# Designing a minibinder for Glutaredoxin 1

Target, Glutaredoxin 1: MKAEIYSKTNCPFCDRAKMRLAQHNPKILMLDKDFTREEFFQKFPNAKTFPQIIINNEHIGTYNQLEQWLAFNNPDEDF

Starting minibinder: SMARELRELAAEHLGKALEDDDADVDDFDANLNDFENSPSPETRRAVREIRELIRIVRIIRRILRRLRQ

In silico complex, binder last:
């Protein structure tokens, strides 16, 4: 499974997303280090909050969508 | 549960916000919009309670700033 988390500092939902995906070695991208605010809005034009999560090259949404995605897909059970 | 998760995140972040003016209370509040219409009544209740706490935290931060002048 390939996972990317668009994150920022001082972001508790970002930290929770990192914890939930830790065993999948997610790529963590940090605002103002790995991307700019402009690049973020170009990539996620409807996003209003952090984090934004991509799984297998598909944008799934924020932390709430990550929890729904994990519940529906059960990726941890394959292990 | 999601209600428990939200309460844990709030306790941690809002506790930090009382000590650190750089903690982003507004972004945290905006994230709660994703949960306010949850089908879970427990989650909806948690969001309401956390928003009351956010209001109180904002007041306390304002008072603390004035006392430090």
């Amino acid at each position: 499974m390939k996972a990317e988390i668009y994150s920022k500092t001082n972001c508790p939902f970002c930290d929770r997303a990192k914890m939930r995906l830790a065993q999948h070695n997610p790529k963590i991208l940090m605002l103002d280090k790995d991307f700019t605010r402009e690049e973020f809005f170009q990539k996620f034009p409807n996003a209003k909050t952090f984090p934004q999560i991509i799984i297998n090259n598909e944008h799934i949404g924020t932390y709430n969508q990550l929890e729904q995605w994990l519940a529906f897909n059960n990726p941890d059970e394959d292990f | 549960s999601m209600a428990r998760e939200l309460r844990e995140l709030a306790a941690e972040h809002l506790g930090k916000a009382l000590e650190d003016d750089d903690a982003d209370v507004d972004d945290f509040d905006a994230n709660l919009n994703d949960f306010e219409n949850s089908p879970s009544p427990e989650t909806r209740r948690a969001v309401r309670e956390i928003r009351e706490l956010i209001r109180i935290v904002r007041i306390i931060r304002r008072i603390l700033r004035r006392l430090r002048q």

However believable, the structures and binding effects described here are computed, not measured.

## Around target Pro12 and Phe13

Problem: The starting design is the first reference, the design to beat. Its Phe28, in helix 2, rests against target Pro12 and Phe13. What does Phe28Asp do?

Solution: The variant is predicted to bind more weakly and has no reliable pose. Aspartate probably puts a poorly solvated charge on a nonpolar patch.

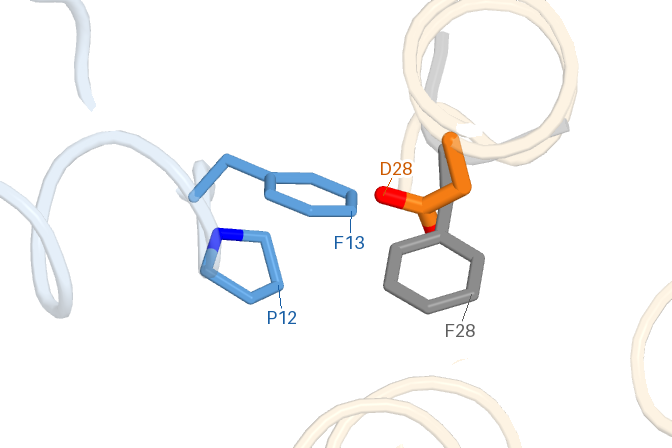
Phe28Asp beside target Pro12 and Phe13, with the old side chain gray, the new one orange and target residues blue. The close-ups each come from a single predicted structure, whose polar contacts are dashed; the text goes by what most predictions agree on, which may be fewer bonds.

Problem: Binder Leu9, in helix 1, touches target Pro12, Phe13 and Arg16, while binder Asp27, in helix 2, forms a salt bridge with target Lys8. How does Leu9Gln/Asp27Trp fare?

Solution: The pair is computed to be unfavorable, leaving the binder's placement uncertain. Glutamine's polarity, tryptophan's bulk or both could be responsible.

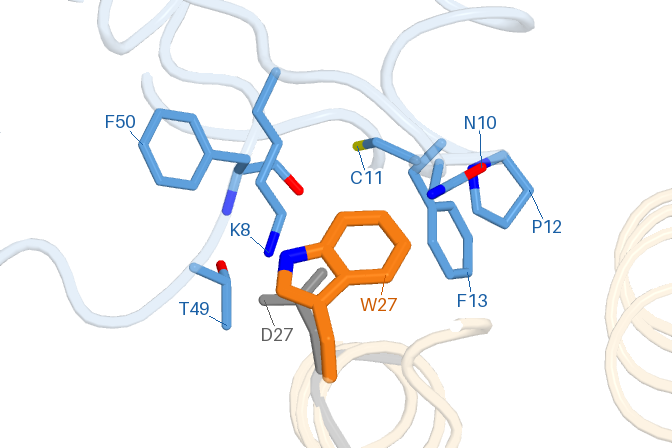
Asp27Trp overlaid on the reference pose, near target Lys8, Thr49 and Phe50.

Problem: Binder Asn31, in helix 2, contacts target Phe13 and Thr49 and hydrogen-bonds to the target's Phe50 backbone. What follows from Asn31Ser?

Solution: Predicted binding is essentially unchanged, and the reference stays. Serine keeps only the contact with target Phe13, so the others seem dispensable in this setting.

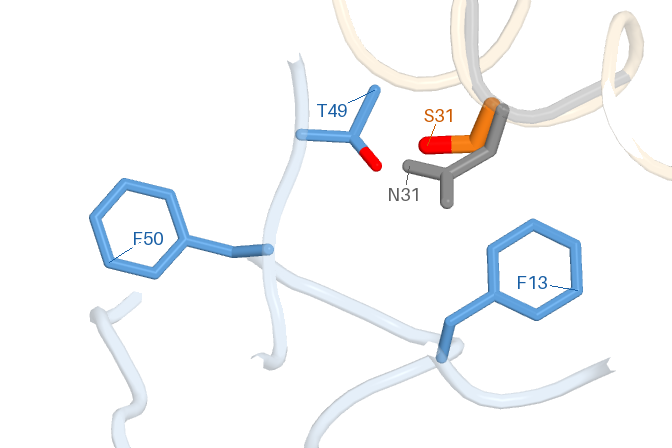
Asn31Ser with target Phe13, Thr49 and Phe50.

Problem: Phe28Trp enlarges the binder ring lying on target Pro12 and Phe13. How does binding respond?

Solution: Weaker binding is predicted, with no clear pose. Aromatic character alone appears insufficient, and the larger indole may not fit.

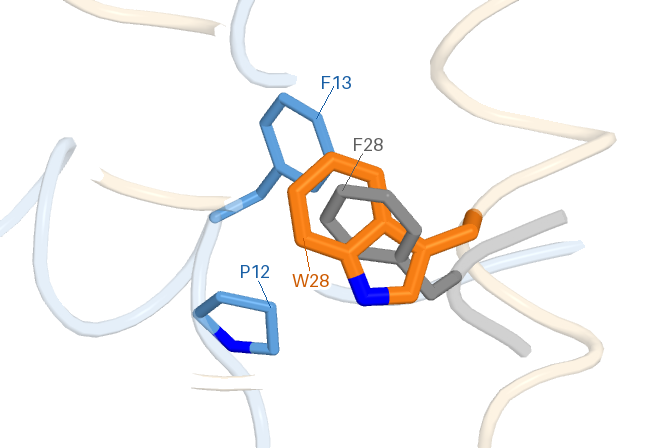
Phe28Trp with target Pro12 and Phe13.

Problem: Binder Leu6, in helix 1, touches target Phe13, and binder Asp27 pairs with target Lys8. What about Leu6Arg/Asp27Thr?

Solution: This combination is computed to be unfavorable and yields no dependable structure. Arginine may bring charge into a hydrophobic contact, though its effect cannot be separated from threonine's.

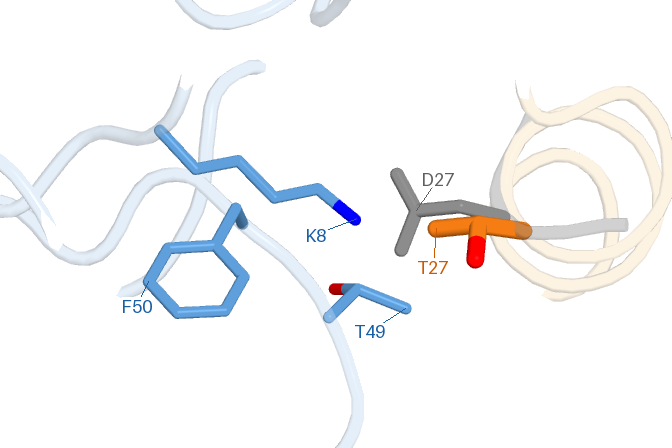
Asp27Thr overlaid on the reference pose, with target Lys8, Thr49 and Phe50.

Problem: Binder His13, in helix 1, leans on target Pro12. What does His13Trp change?

Solution: The substitution is computed to be about neutral and is not kept. Tryptophan still touches target Pro12, and both it and binder Asp20 gain hydrogen bonds to target Asn10. However, binder Glu5 and Glu8 lose their salt bridges to target Arg16, and binder Phe35 leaves target Phe13. The gains and losses plausibly cancel.

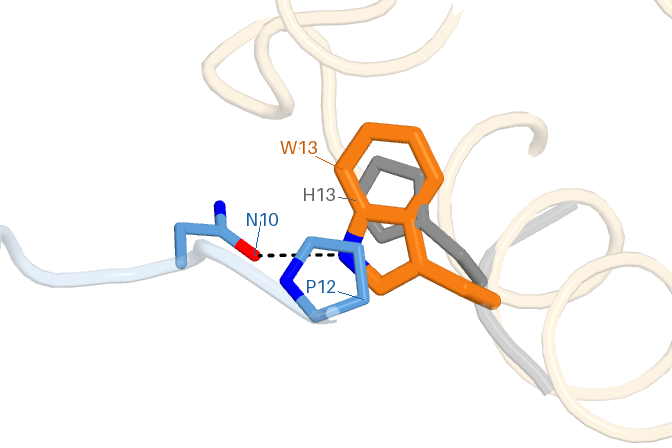
His13Trp with target Asn10 and Pro12.

## The hydrophobic patch and its polar rim

Problem: In helix 1, binder Glu5 pairs with target Arg16, hydrogen-bonds to target Tyr63 and lies near the like charge of target Glu67. Binder Phe28 covers target Pro12 and Phe13. How does Glu5Trp/Phe28Leu compare?

Solution: It is predicted to bind more weakly, and its contacts cannot be assigned. Losing the polar links, the aromatic ring or both may outweigh any relief from charge repulsion.

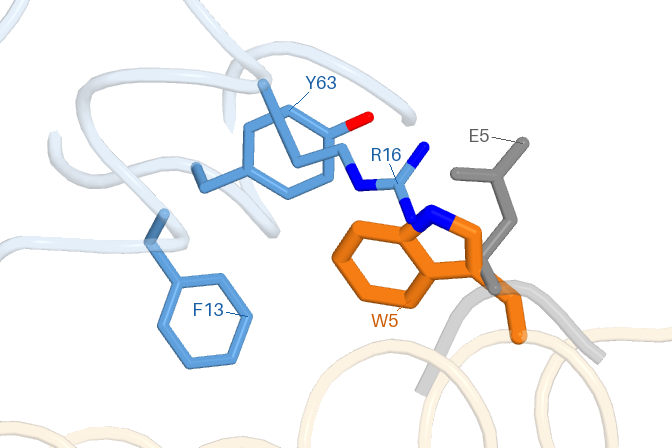
Glu5Trp with target Phe13, Arg16 and Tyr63.

Problem: Asp24, in a binder loop, makes a salt bridge with target Lys8. What is the effect of Asp24Thr?

Solution: The change is computed to be unfavorable, and no convincing pose emerges. Neutral threonine cannot form the salt bridge, which may help anchor the loop.

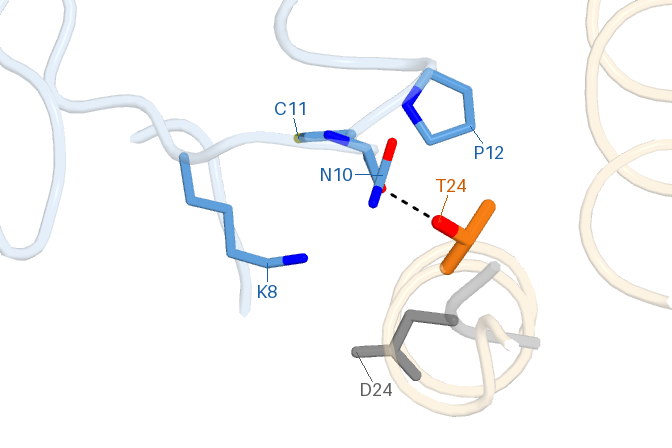
Asp24Thr with target Lys8, Asn10, Cys11 and Pro12.

Problem: Asn31Phe places a ring where the binder's amide meets target Phe13, Thr49 and the Phe50 backbone. What happens?

Solution: The variant is predicted to bind far more weakly, without a settled pose. The ring cannot replace the amide's hydrogen bonding, but serine also lost that bond with little effect, so crowding is the likelier cause.

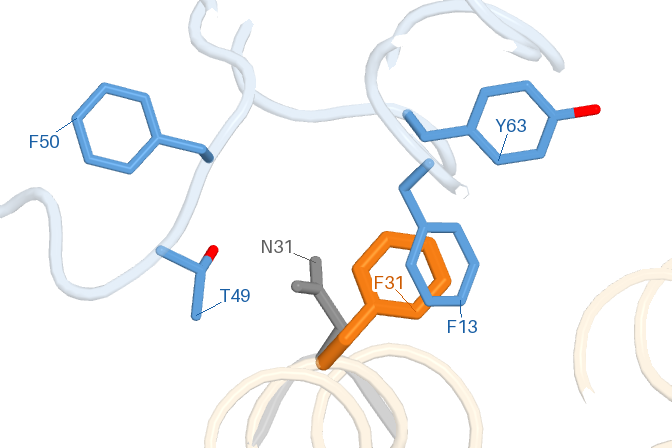
Asn31Phe overlaid on the reference pose, with target Phe13, Thr49, Phe50 and Tyr63.

Problem: Binder Leu9 nestles among target Pro12, Phe13 and Arg16. How does Leu9Tyr do?

Solution: Tyrosine is computed to be unfavorable, and the complex is poorly defined. Its long, rigid ring and polar tip may not suit the space leucine fills.

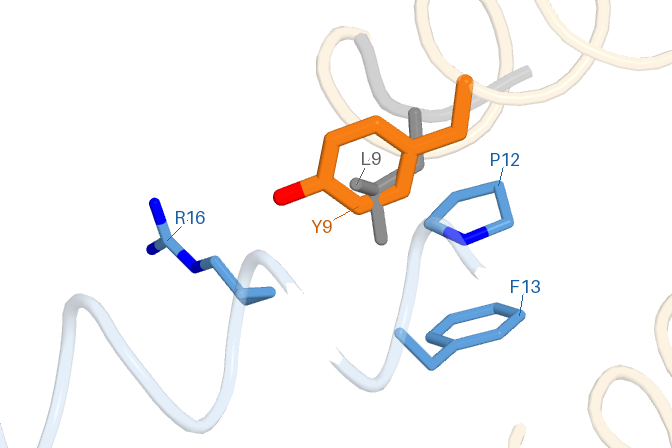
Leu9Tyr with target Pro12, Phe13 and Arg16.

Problem: Binder Glu5 engages target Arg16 and Tyr63, while binder Phe35, in helix 2, lies against target Phe13 and Asn64. What comes of Glu5His/Phe35Thr?

Solution: Binding is predicted to weaken, with no trustworthy arrangement of the chains. Histidine probably gives up the salt bridge and threonine offers less nonpolar surface; either could matter.

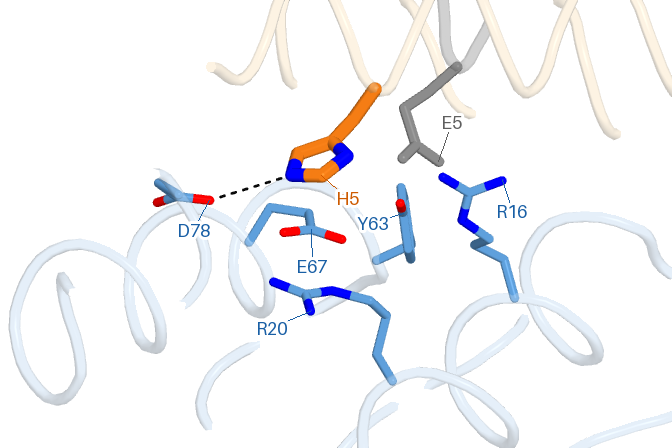
Glu5His with nearby target residues, including Arg16, Tyr63 and Glu67.

Problem: Phe28Asn puts a neutral amide in place of the binder ring on target Pro12 and Phe13. What is the result?

Solution: The variant is predicted to bind more weakly, and its pose is unresolved. Since aspartate, asparagine and tryptophan all fall short, this site seems to need both the hydrophobicity and the shape of phenylalanine.

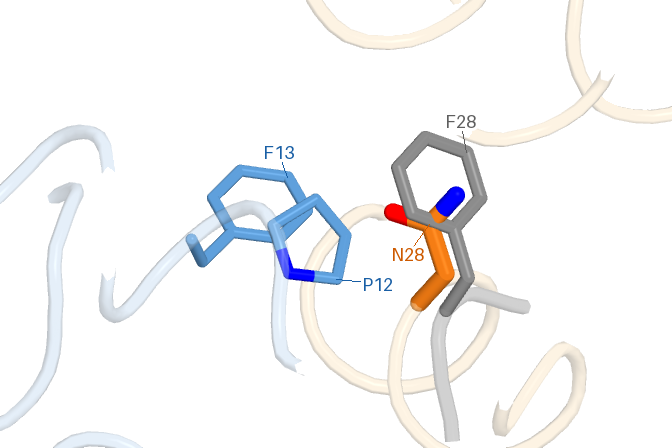
Phe28Asn with target Pro12 and Phe13.

## The target loops bearing Lys8 and Phe50

Problem: Binder Asp27 lies against target Lys8 and forms a salt bridge with it. Asp27Asn keeps the shape but removes the charge. What does it do?

Solution: This variant is predicted to bind far more tightly and becomes the reference. Asparagine leaves target Lys8 to rest on target Phe50 and hydrogen-bond to its backbone. A neutral amide is probably easier to bury there, and binder Asp24 remains available to pair with the lysine.

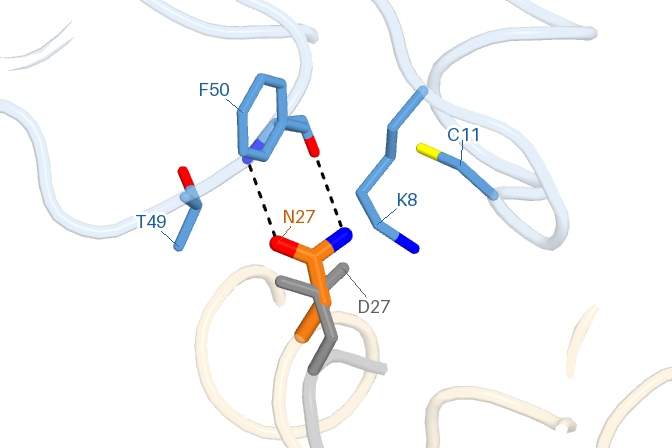
Asp27Asn with target Lys8, Cys11, Thr49 and Phe50.

Problem: Neither binder Gly15, in helix 1, nor binder Ala23, in the loop, touches the target consistently. How does Gly15Ala/Ala23Ile fare?

Solution: The pair is computed to be favorable, and both substitutions enter the reference. Isoleucine reaches target Asn10, while the new alanine makes no lasting contact but may stabilize its helix. Their separate contributions are unknown.

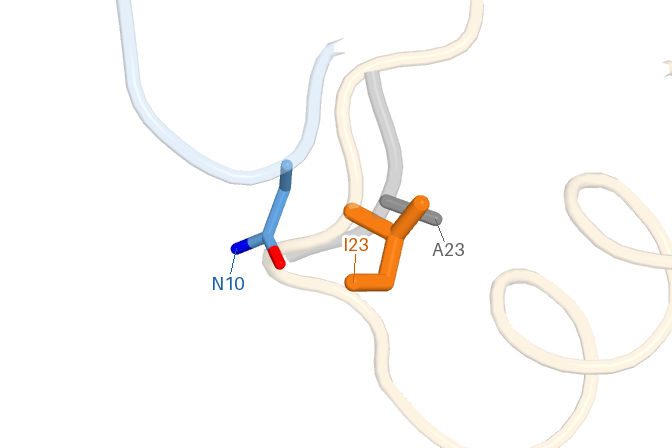
Ala23Ile with target Asn10.

Problem: Binder Asn27 now touches target Phe50 and bonds to its backbone. What happens when Asn27Asp restores the charge?

Solution: The reversal is predicted to bind more weakly, so asparagine stays. Aspartate touches target Lys8 and Thr49 and keeps a backbone hydrogen bond to target Phe50, but no longer packs against that residue. Asparagine's advantage may therefore lie in packing and neutrality more than in the bond alone.

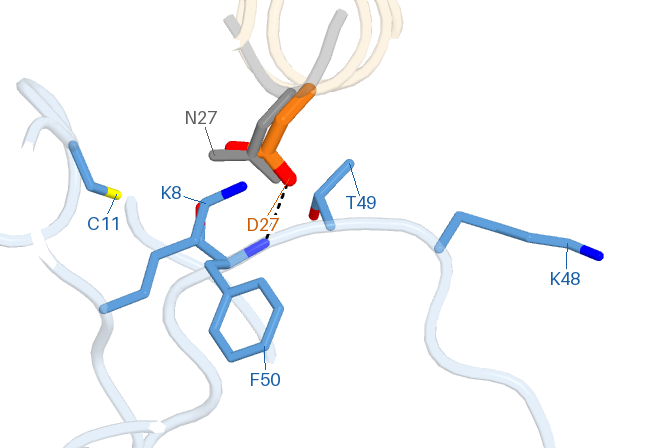
Asn27Asp with nearby target residues, including Lys8, Thr49 and Phe50.

Problem: Binder Asn31 still meets target Phe13, Thr49 and the Phe50 backbone. What does Asn31Ser do in the current reference?

Solution: Here it is computed to be strongly unfavorable and is dropped. Serine again keeps only target Phe13, so the contacts do not explain why it was tolerated earlier. Perhaps binder Asn27 and Asn31 now grip the target loop together. A neutral result in one design need not transfer to another.

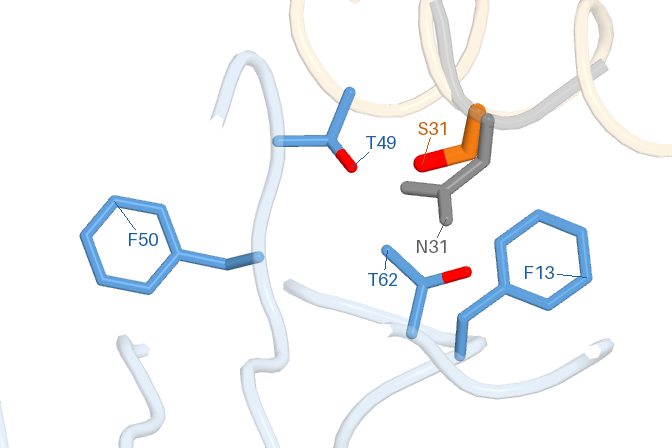
Asn31Ser with target Phe13, Thr49, Phe50 and Thr62.

## Beside target Asn64

Problem: Binder Phe35 contacts target Phe13 and Asn64. What does adding a hydroxyl through Phe35Tyr do?

Solution: The variant is predicted to bind more tightly and becomes the reference. Tyrosine keeps the same partners, so no new contact accounts for the gain. Its hydroxyl may simply suit the polar surroundings.

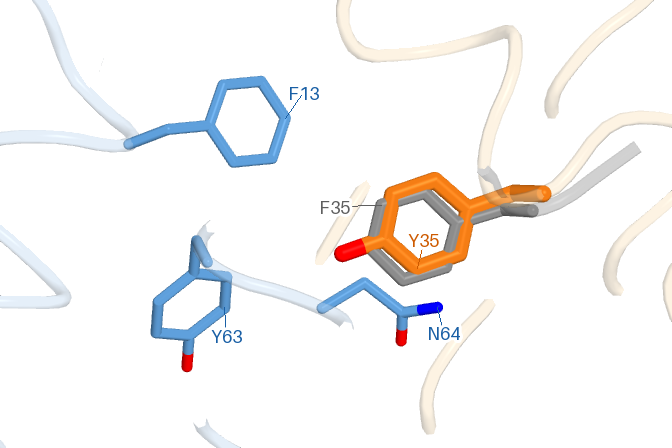
Phe35Tyr with target Phe13, Tyr63 and Asn64.

## The whole interface

The best design carries Gly15Ala/Ala23Ile/Asp27Asn/Phe35Tyr. It is predicted to bind far more tightly than the starting design, with a confidently modelled interface.

Its sequence: SMARELRELAAEHLAKALEDDDIDVDNFDANLNDYENSPSPETRRAVREIRELIRIVRIIRRILRRLRQ

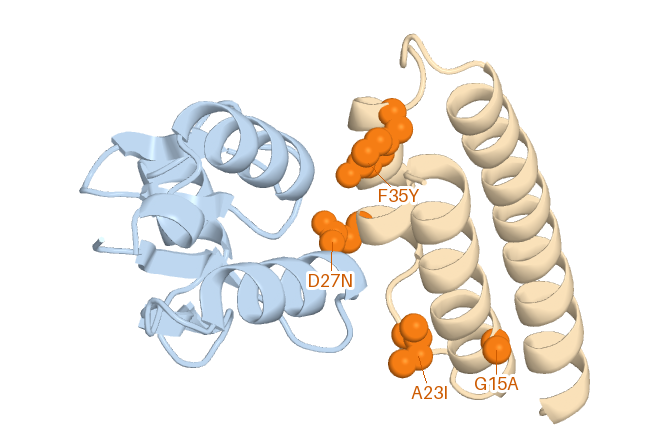
The final complex, with the target pale blue, the binder pale orange and side chains that differ from the start as orange spheres.

The predictions favor a closely fitted hydrophobic cover for target Pro12 and Phe13. Binder Leu9 and Phe28 sit at its center, flanked by Leu6, His13 and an aromatic residue at position 35, preferably tyrosine. Along the target's Phe50 backbone, they favor neutral amides at binder positions 27 and 31.

At the rim, they favor an aspartate at binder position 24 for target Lys8. Keeping binder Glu5 for target Arg16 and Tyr63 also looks useful, as does adding binder Ala15 and Ile23, though that evidence comes only from paired substitutions. On the binder, the predictions argue against small polar residues or tryptophan at 28, tyrosine at 9, a negative charge at 27, and either a bulky ring or, in the improved design, serine at 31.